# Mutating a minibinder against peptide deformylase

The target is peptide deformylase from Dehalococcoides mccartyi.

Target sequence: MAIRRICELPEPVLRKKAKKVPSIDGSIQTLIDDMIETMNSADGAGLAAPQVGVSLRLVVFREPDTKEATVLINPEIIKKEGQRQVTEGCLSIPGYFGELTRAETVTAKGLDRHGKACRIKGTGIVAQLLEHETEHLDGILYIDHLESEDQLHEIGPDDEMPEEIRE

Starting minibinder sequence: NDEEIDYAIFFILFALAEALKKEIKELAKNPTKKTKKIIKALKKFLRKVRKEARKLMYALMMF

Backbone model:
Amino acid sequence: MAIRRICELPEPVLRKKAKKVPSIDGSIQTLIDDMIETMNSADGAGLAAPQVGVSLRLVVFREPDTKEATVLINPEIIKKEGQRQVTEGCLSIPGYFGELTRAETVTAKGLDRHGKACRIKGTGIVAQLLEHETEHLDGILYIDHLESEDQLHEIGPDDEMPEEIRE
Amino acid sequence: NDEEIDYAIFFILFALAEALKKEIKELAKNPTKKTKKIIKALKKFLRKVRKEARKLMYALMMF
């Protein structure tokens, strides 16, 4: 069990379409454990495997009520309902946050860490987590949803915006 | 509720950080020995404000 480096823009892995996990073996179980530890160490609410340099369709996130980690392998969003304005940041774009529109309710399916089919219907924060993390698997970042640069805010040191955002 | 309070605190800290950045920039336009000391103190405070704002950002909105 180890903390892994979190990839940041403009690293190319963040823009790739991730591959399906073909089988859930010991290496996948180790990756899951490492991702959960990495997410917790960074105080993140979620993490996708591309963010730790692994181009696989695997996400983890923390349940807001129980604080327990949820694992979703080969996730697929099958339904989105409603919309709401949210504020969102990303561990791979440190020091920034943005304002965007997300679905109010999201239904996703996939496999748990034991390979059992599971279905998650999330509202509010959980719906937001499901959208955010599954988009990483297709190389989509929250900044892609921003209509203009004035919806992106910097909080950290007075650094220039990442090159990708400026364009 | 506690989440609403934390969001309010976050945006207060963000606004304070922006005000400190603006004040530092303004003081830097006409540097003197006195203003250089003030700038150093404001930069130290800004770093602390940003650290606290980032903690709240991670707790509330880092996905």

Every structure and every effect on binding described here comes from computation, not from experiment.

1. The predicted effect of Y58K on affinity is negligible. Tyr58, in the binder's second helix, rests against target Asp43, whereas lysine only grazes target Ala42 and Asp43. A positive charge near an aspartate might be expected to form a salt bridge, but none appears. The starting design remains the current lead.

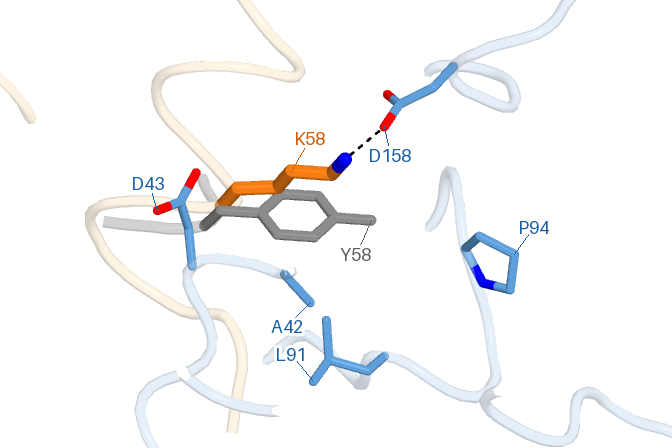
Y58K near target Ala42 and Asp43, with the old side chain in gray, the new one in orange and target residues in blue. Here and below, any dashes link polar atoms that lie close in one sampled model; the text counts only contacts that most of the models share.

2. With E3M, R50M and M62K introduced, predicted affinity falls. In the current lead, binder Glu3 brushes target Ile125, Arg50 hydrogen-bonds to the backbone of target Ile155, and Met62 lies against target Gly89, Cys90 and Leu91. The new design cannot be placed reliably on the target. Losing a hydrogen-bond donor or putting charge into a packing site could each hurt, but their effects cannot be separated here.

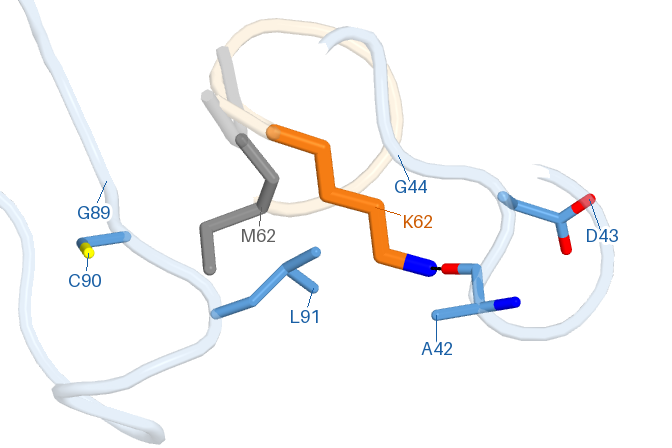
M62K beside target Gly89, Cys90 and Leu91.

3. Versus the current lead, F10Q is predicted to bind worse. Phe10, in the binder's first helix, sits against target Phe97 and Ile155. The mutant's position on the target is uncertain, but a reasonable inference is that a polar amide is a poor substitute for an aromatic ring on this hydrophobic patch.

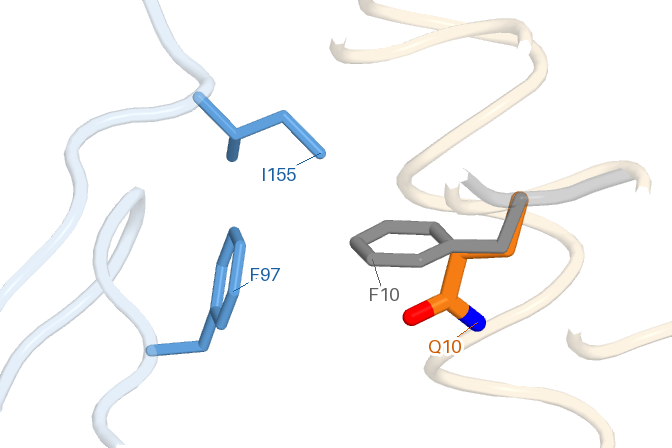
F10Q, laid onto the earlier design's pose, with target Phe97 and Ile155.

4. For K43Y, predicted binding goes up. Lys43, in the binder's second helix, has no lasting contact with the target. Tyrosine hydrogen-bonds to the backbone of target Asp159 and Glu160 and packs against Met161 and Pro162, all in the target's C-terminal tail. A ring tipped with a hydroxyl plausibly suits this mix of nonpolar side chains and available backbone. This design becomes the current lead.

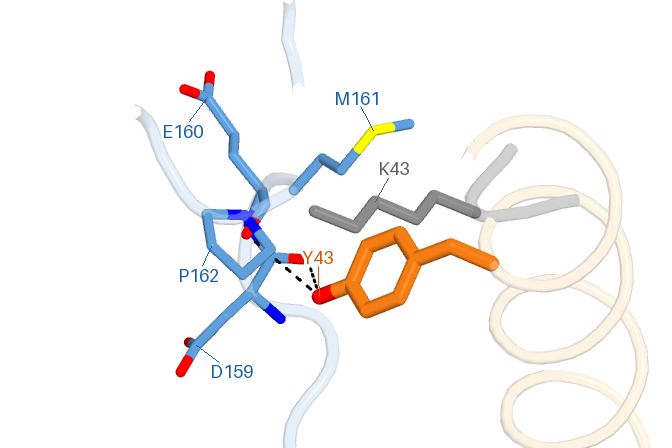
K43Y with target Asp159, Glu160, Met161 and Pro162.

5. Engagement of the target by the R50K design is expected to stay about the same. Like arginine, lysine at this second-helix position packs against target Ile155 and hydrogen-bonds to its backbone. It gives up packing with target Gly156 but adds a hydrogen bond to the Pro157 backbone and a salt bridge with Asp159. Either long, positive side chain seems to serve, and the current lead keeps arginine.

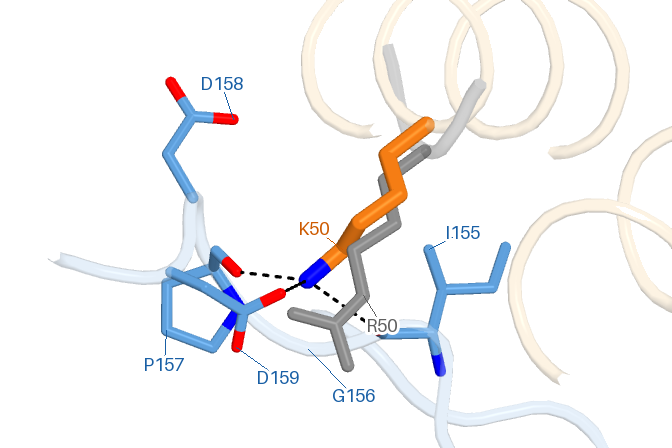
R50K along target residues Ile155 to Asp159.

6. Carrying F14G, Y43N and L60K, the binder is predicted to bind far less readily, and no dependable complex emerges. Beforehand, binder Phe14 covers target Phe97, His153 and Ile155, Tyr43 holds the target's tail, and Leu60 just reaches target Ile125. Removing two rings probably costs packing, and glycine may also weaken the first helix, but no single mutation can be blamed.

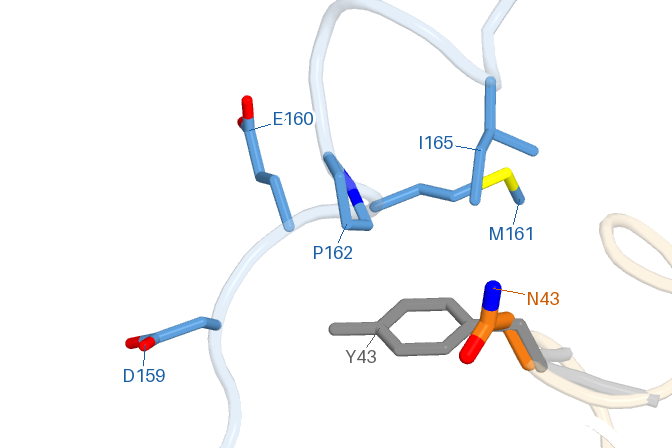
Y43N, laid onto the earlier design's pose, with target Asp159 to Pro162 and Ile165.

7. The computed effect of M62R on affinity is detrimental. Met62, in the binder's terminal loop, shares a backbone hydrogen bond with target Ala45 and nestles against target Gly89, Cys90 and Leu91. The arginine design gives no trustworthy arrangement to inspect. This largely nonpolar site probably accommodates methionine more easily than a longer, charged side chain.

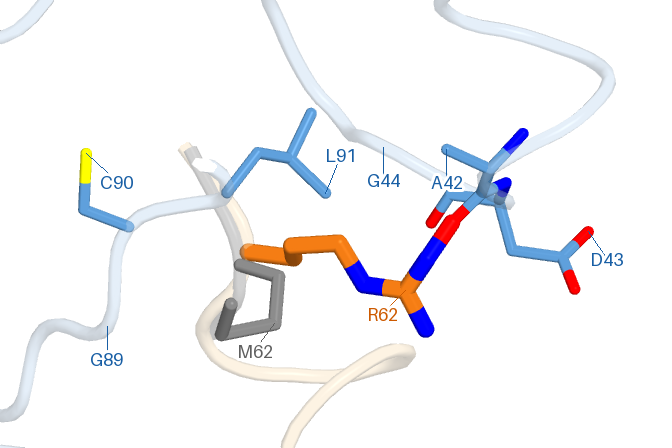
M62R with target Ala42 to Gly44 and Gly89 to Leu91.

8. With M61F introduced, modelled affinity rises. Met61, also in the binder's terminal loop, contacts target Thr87 and Phe97 and forms a backbone hydrogen bond with target Gly89. Phenylalanine keeps all of this and adds packing against target Glu88, so its broad, rigid ring may fill the site better. Elsewhere, binder Lys40 gains a salt bridge with target Glu167. M61F joins K43Y in the current lead.

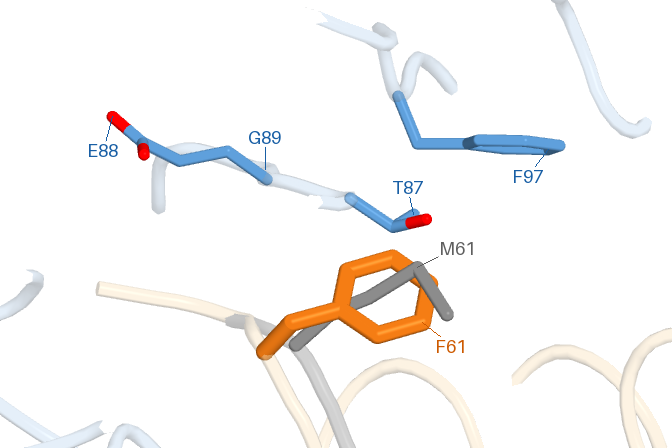
M61F with target Thr87, Glu88, Gly89 and Phe97.

9. Versus the current lead, K40R is predicted to bind better. In the binder's second helix, arginine keeps the lysine's salt bridge with target Glu167. It also hydrogen-bonds to the backbone of target Ile165 and packs against target Met161, Ile165, Arg166 and Glu167. Its wide guanidinium group can serve several partners at once, which apparently outweighs the loss of binder Tyr43's hydrogen bond to target Glu160. K40R is carried forward.

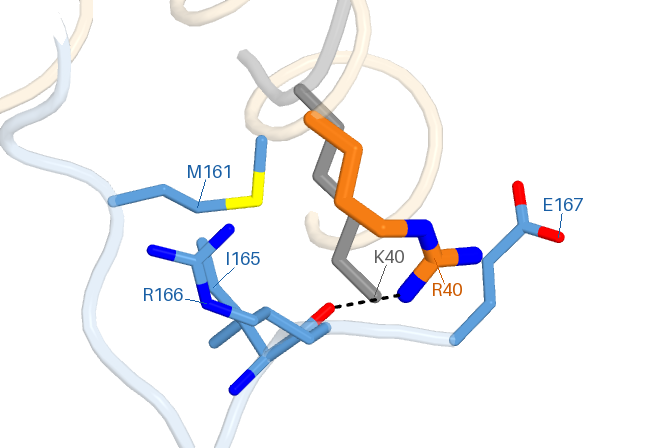
K40R with target Met161, Ile165, Arg166 and Glu167.

10. For P31L, predicted binding goes down. Pro31, in the loop between the binder's helices, makes no steady target contact, while leucine reaches target Ile165. Other contacts shift: binder Arg54 gains a hydrogen bond to target Pro157, but binder Arg47 leaves target Asp158 and binder Arg50 loses a salt bridge with target Glu160. Proline's rigidity may help position the helices, and the current lead retains it.

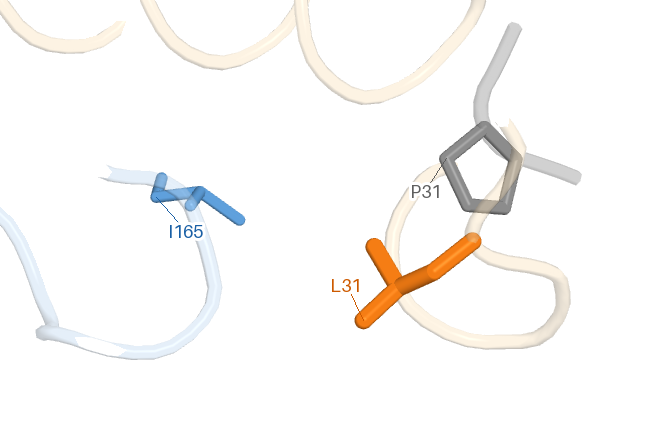
P31L beside target Ile165.

11. Engagement of the target by the F14Y design is predicted to persist essentially unchanged. Phe14, in the binder's first helix, touches target Phe97, His153 and Ile155, and tyrosine keeps the first two. The shared ring seems to do the work, since the hydroxyl finds no hydrogen-bond partner on the target. Phenylalanine stays.

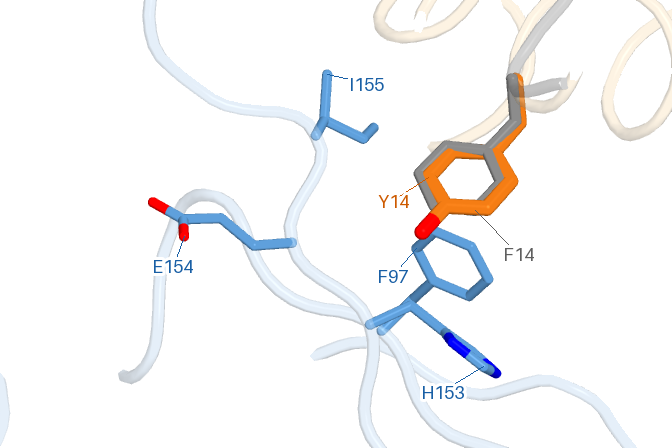
F14Y with target Phe97, His153, Glu154 and Ile155.

12. Carrying M62N, the binder is expected to bind less readily. Asparagine preserves the backbone hydrogen bond with target Ala45 and the contact with Leu91, but loses methionine's packing against target Gly89 and Cys90. Neighboring binder Phe61 also slips off target Phe97. Together with M62R, this suggests that the site prefers a long, nonpolar side chain.

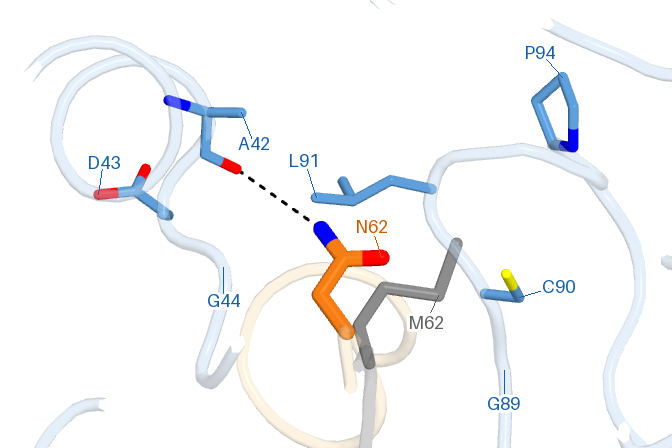
M62N near target Gly89, Cys90 and Leu91.

13. The predicted effect of A28M, A53L and F63I together is beneficial. In the binder's first helix, Met28 reaches target Ile165, where alanine has no steady contact. In the second, Leu53 turns a glancing contact with target Ile155 into packing. At the binder's tip, Ile63 retains target Glu88, Gln128, Leu129 and His132 and the backbone hydrogen bond with Gly89, but gives up target Ala45, Ile125 and the backbone bond with Leu91. The added helix packing may drive the gain, although no mutation is isolated. All three enter the current lead.

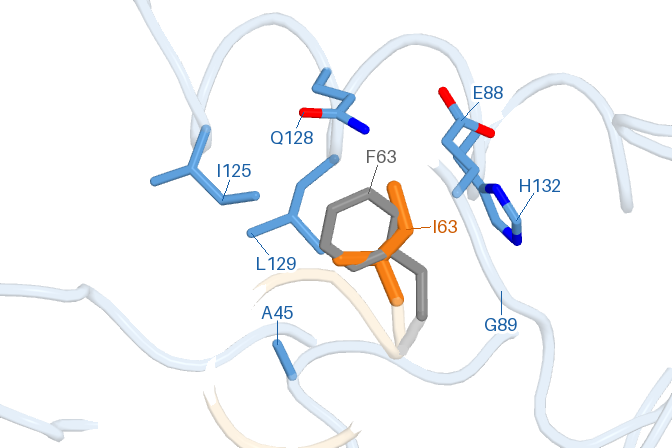
F63I with target Ala45, Glu88, Gly89, Ile125, Gln128, Leu129 and His132.

14. With M57L introduced, computed affinity falls. Met57, in the binder's second helix, lies against target Ile155. Leucine keeps that contact and also touches target Phe97, but binder Phe11 and Phe61 both lose their hold on that ring. The branched side chain may crowd its aromatic neighbors where flexible methionine fits among them, so a new contact can come at a net cost.

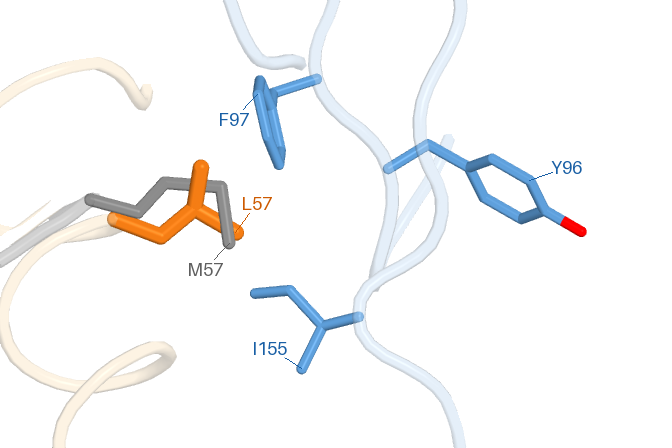
M57L with target Tyr96, Phe97 and Ile155.

15. Versus the current lead, which has changed since design 11, F14Y is again predicted to bind about equally well. Here both rings meet the same target residues, Phe97 and His153. The hydroxyl appears tolerated but unhelpful in both backgrounds, and it is not adopted.

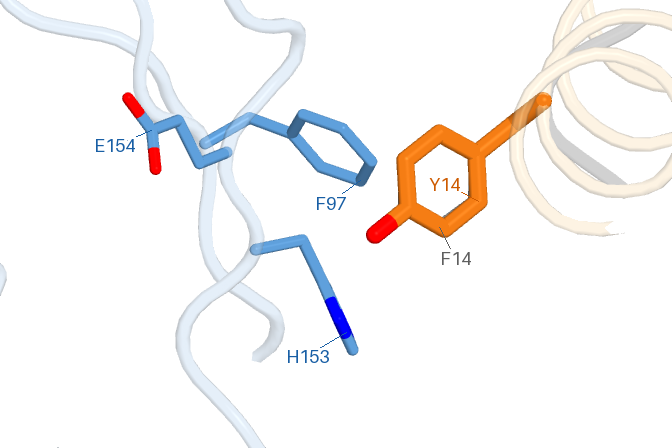
F14Y with target Phe97, His153 and Glu154.

16. For F10H, K36G and L60G, predicted binding goes down sharply, leaving the binder without a reliable placement. In the current lead, binder Phe10 contacts target Phe97, Lys36 leans on target Ile165, and Leu60 skims target Ile125. Histidine is more polar than phenylalanine, and two glycines could loosen the second helix. Any combination of these may be responsible.

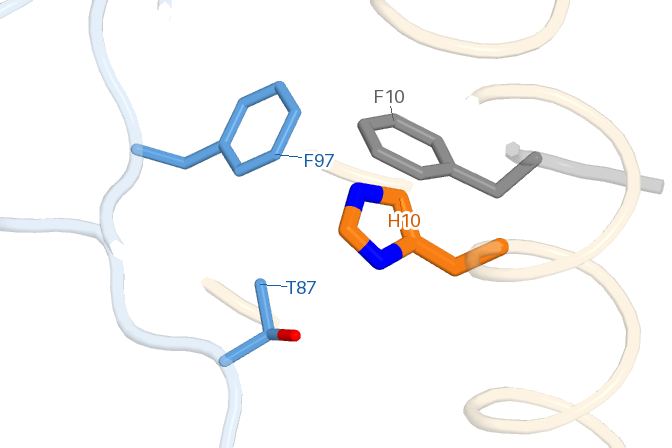
F10H with target Thr87 and Phe97.

17. Engagement of the target by the E3R design is expected to hold steady. Glu3, early in the binder's first helix, has no persistent target contact, and arginine only brushes target Pro64 and Ile125. The position is probably too peripheral for even a charge reversal to matter, and the current lead is unchanged.

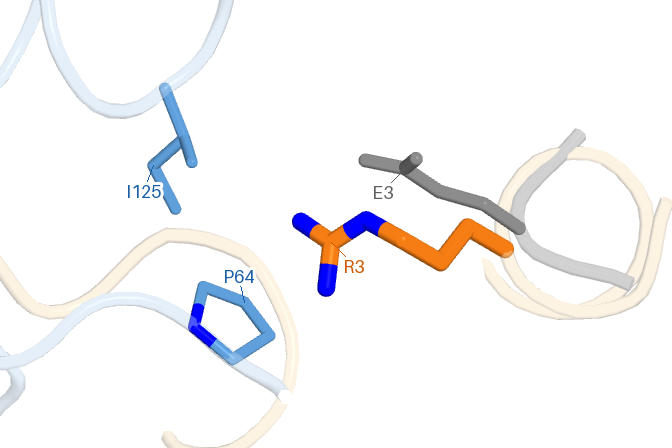
E3R near target Pro64 and Ile125.

18. Carrying M28R, the binder is predicted to bind much as before. Methionine's packing against target Ile165 is exchanged for a salt bridge with target Glu164. The tail offers nonpolar and acidic partners side by side, and the two interactions seem to be of similar value here. Methionine is kept.

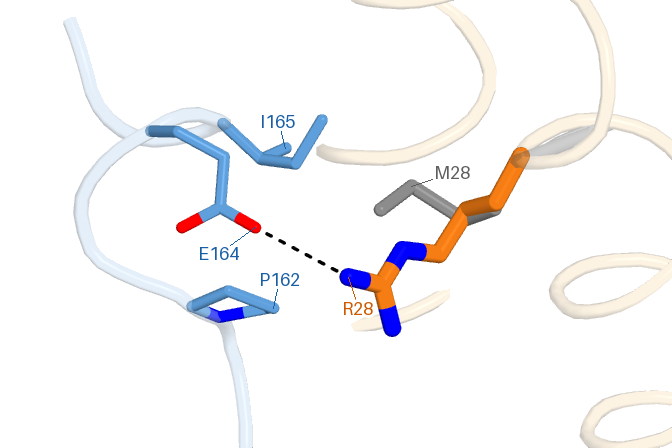
M28R with target Pro162, Glu164 and Ile165.

19. The modelled effect of R54L on affinity is detrimental. Arg54, in the binder's second helix, packs against target Ile155, hydrogen-bonds to the Gly156 backbone and forms a salt bridge with Asp158. Leucine retains only the packing, and binder Arg50 also loses its salt bridge with target Glu160. Nonpolar contact alone apparently cannot replace these polar links to the acidic tail.

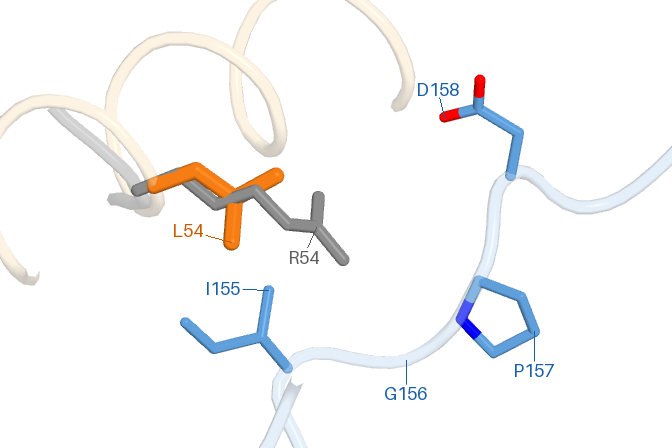
R54L along target residues Ile155 to Asp158.

The best design overall is design 13, which carries A28M, K40R, K43Y, A53L, M61F and F63I. It is predicted to bind far better than the start, and its interface is modelled with confidence.

Final sequence: NDEEIDYAIFFILFALAEALKKEIKELMKNPTKKTKKIIRALYKFLRKVRKELRKLMYALFMI

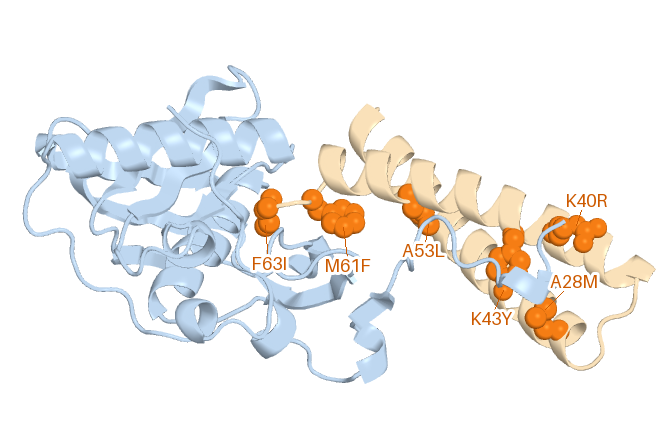
The whole final complex, with the target pale blue, the binder pale orange and side chains that differ from the start as orange spheres.

The predictions favor a binder that holds three regions of this target. The first is the hydrophobic patch around target Phe97 and Ile155. Binder Phe10, Phe11, Phe14 and Phe61 gather around the former, while binder Leu53 and Met57 cover the latter. Phenylalanine is preferred to methionine at position 61, methionine is preferred to leucine at 57, and position 14 accepts phenylalanine or tyrosine.

The second is the site around target Gly89, where binder residues 61 to 63 make backbone hydrogen bonds. Methionine is the best side chain tried at position 62. Position 63 carries a bulky nonpolar residue, although isoleucine is never compared with phenylalanine on its own.

The third is the target's acidic tail. Here the predictions favor binder side chains that both pack and make polar bonds: arginine at 40 and 54, tyrosine at 43, and arginine or lysine at 50. Position 28 can meet the tail with either methionine or arginine.

The predictions argue against glutamine at binder position 10, charged or short polar residues at 62, and leucine in place of Pro31, Arg54 or Met57. Glycine in the helices also deserves caution, since both of the largest predicted losses include it, though always alongside other mutations.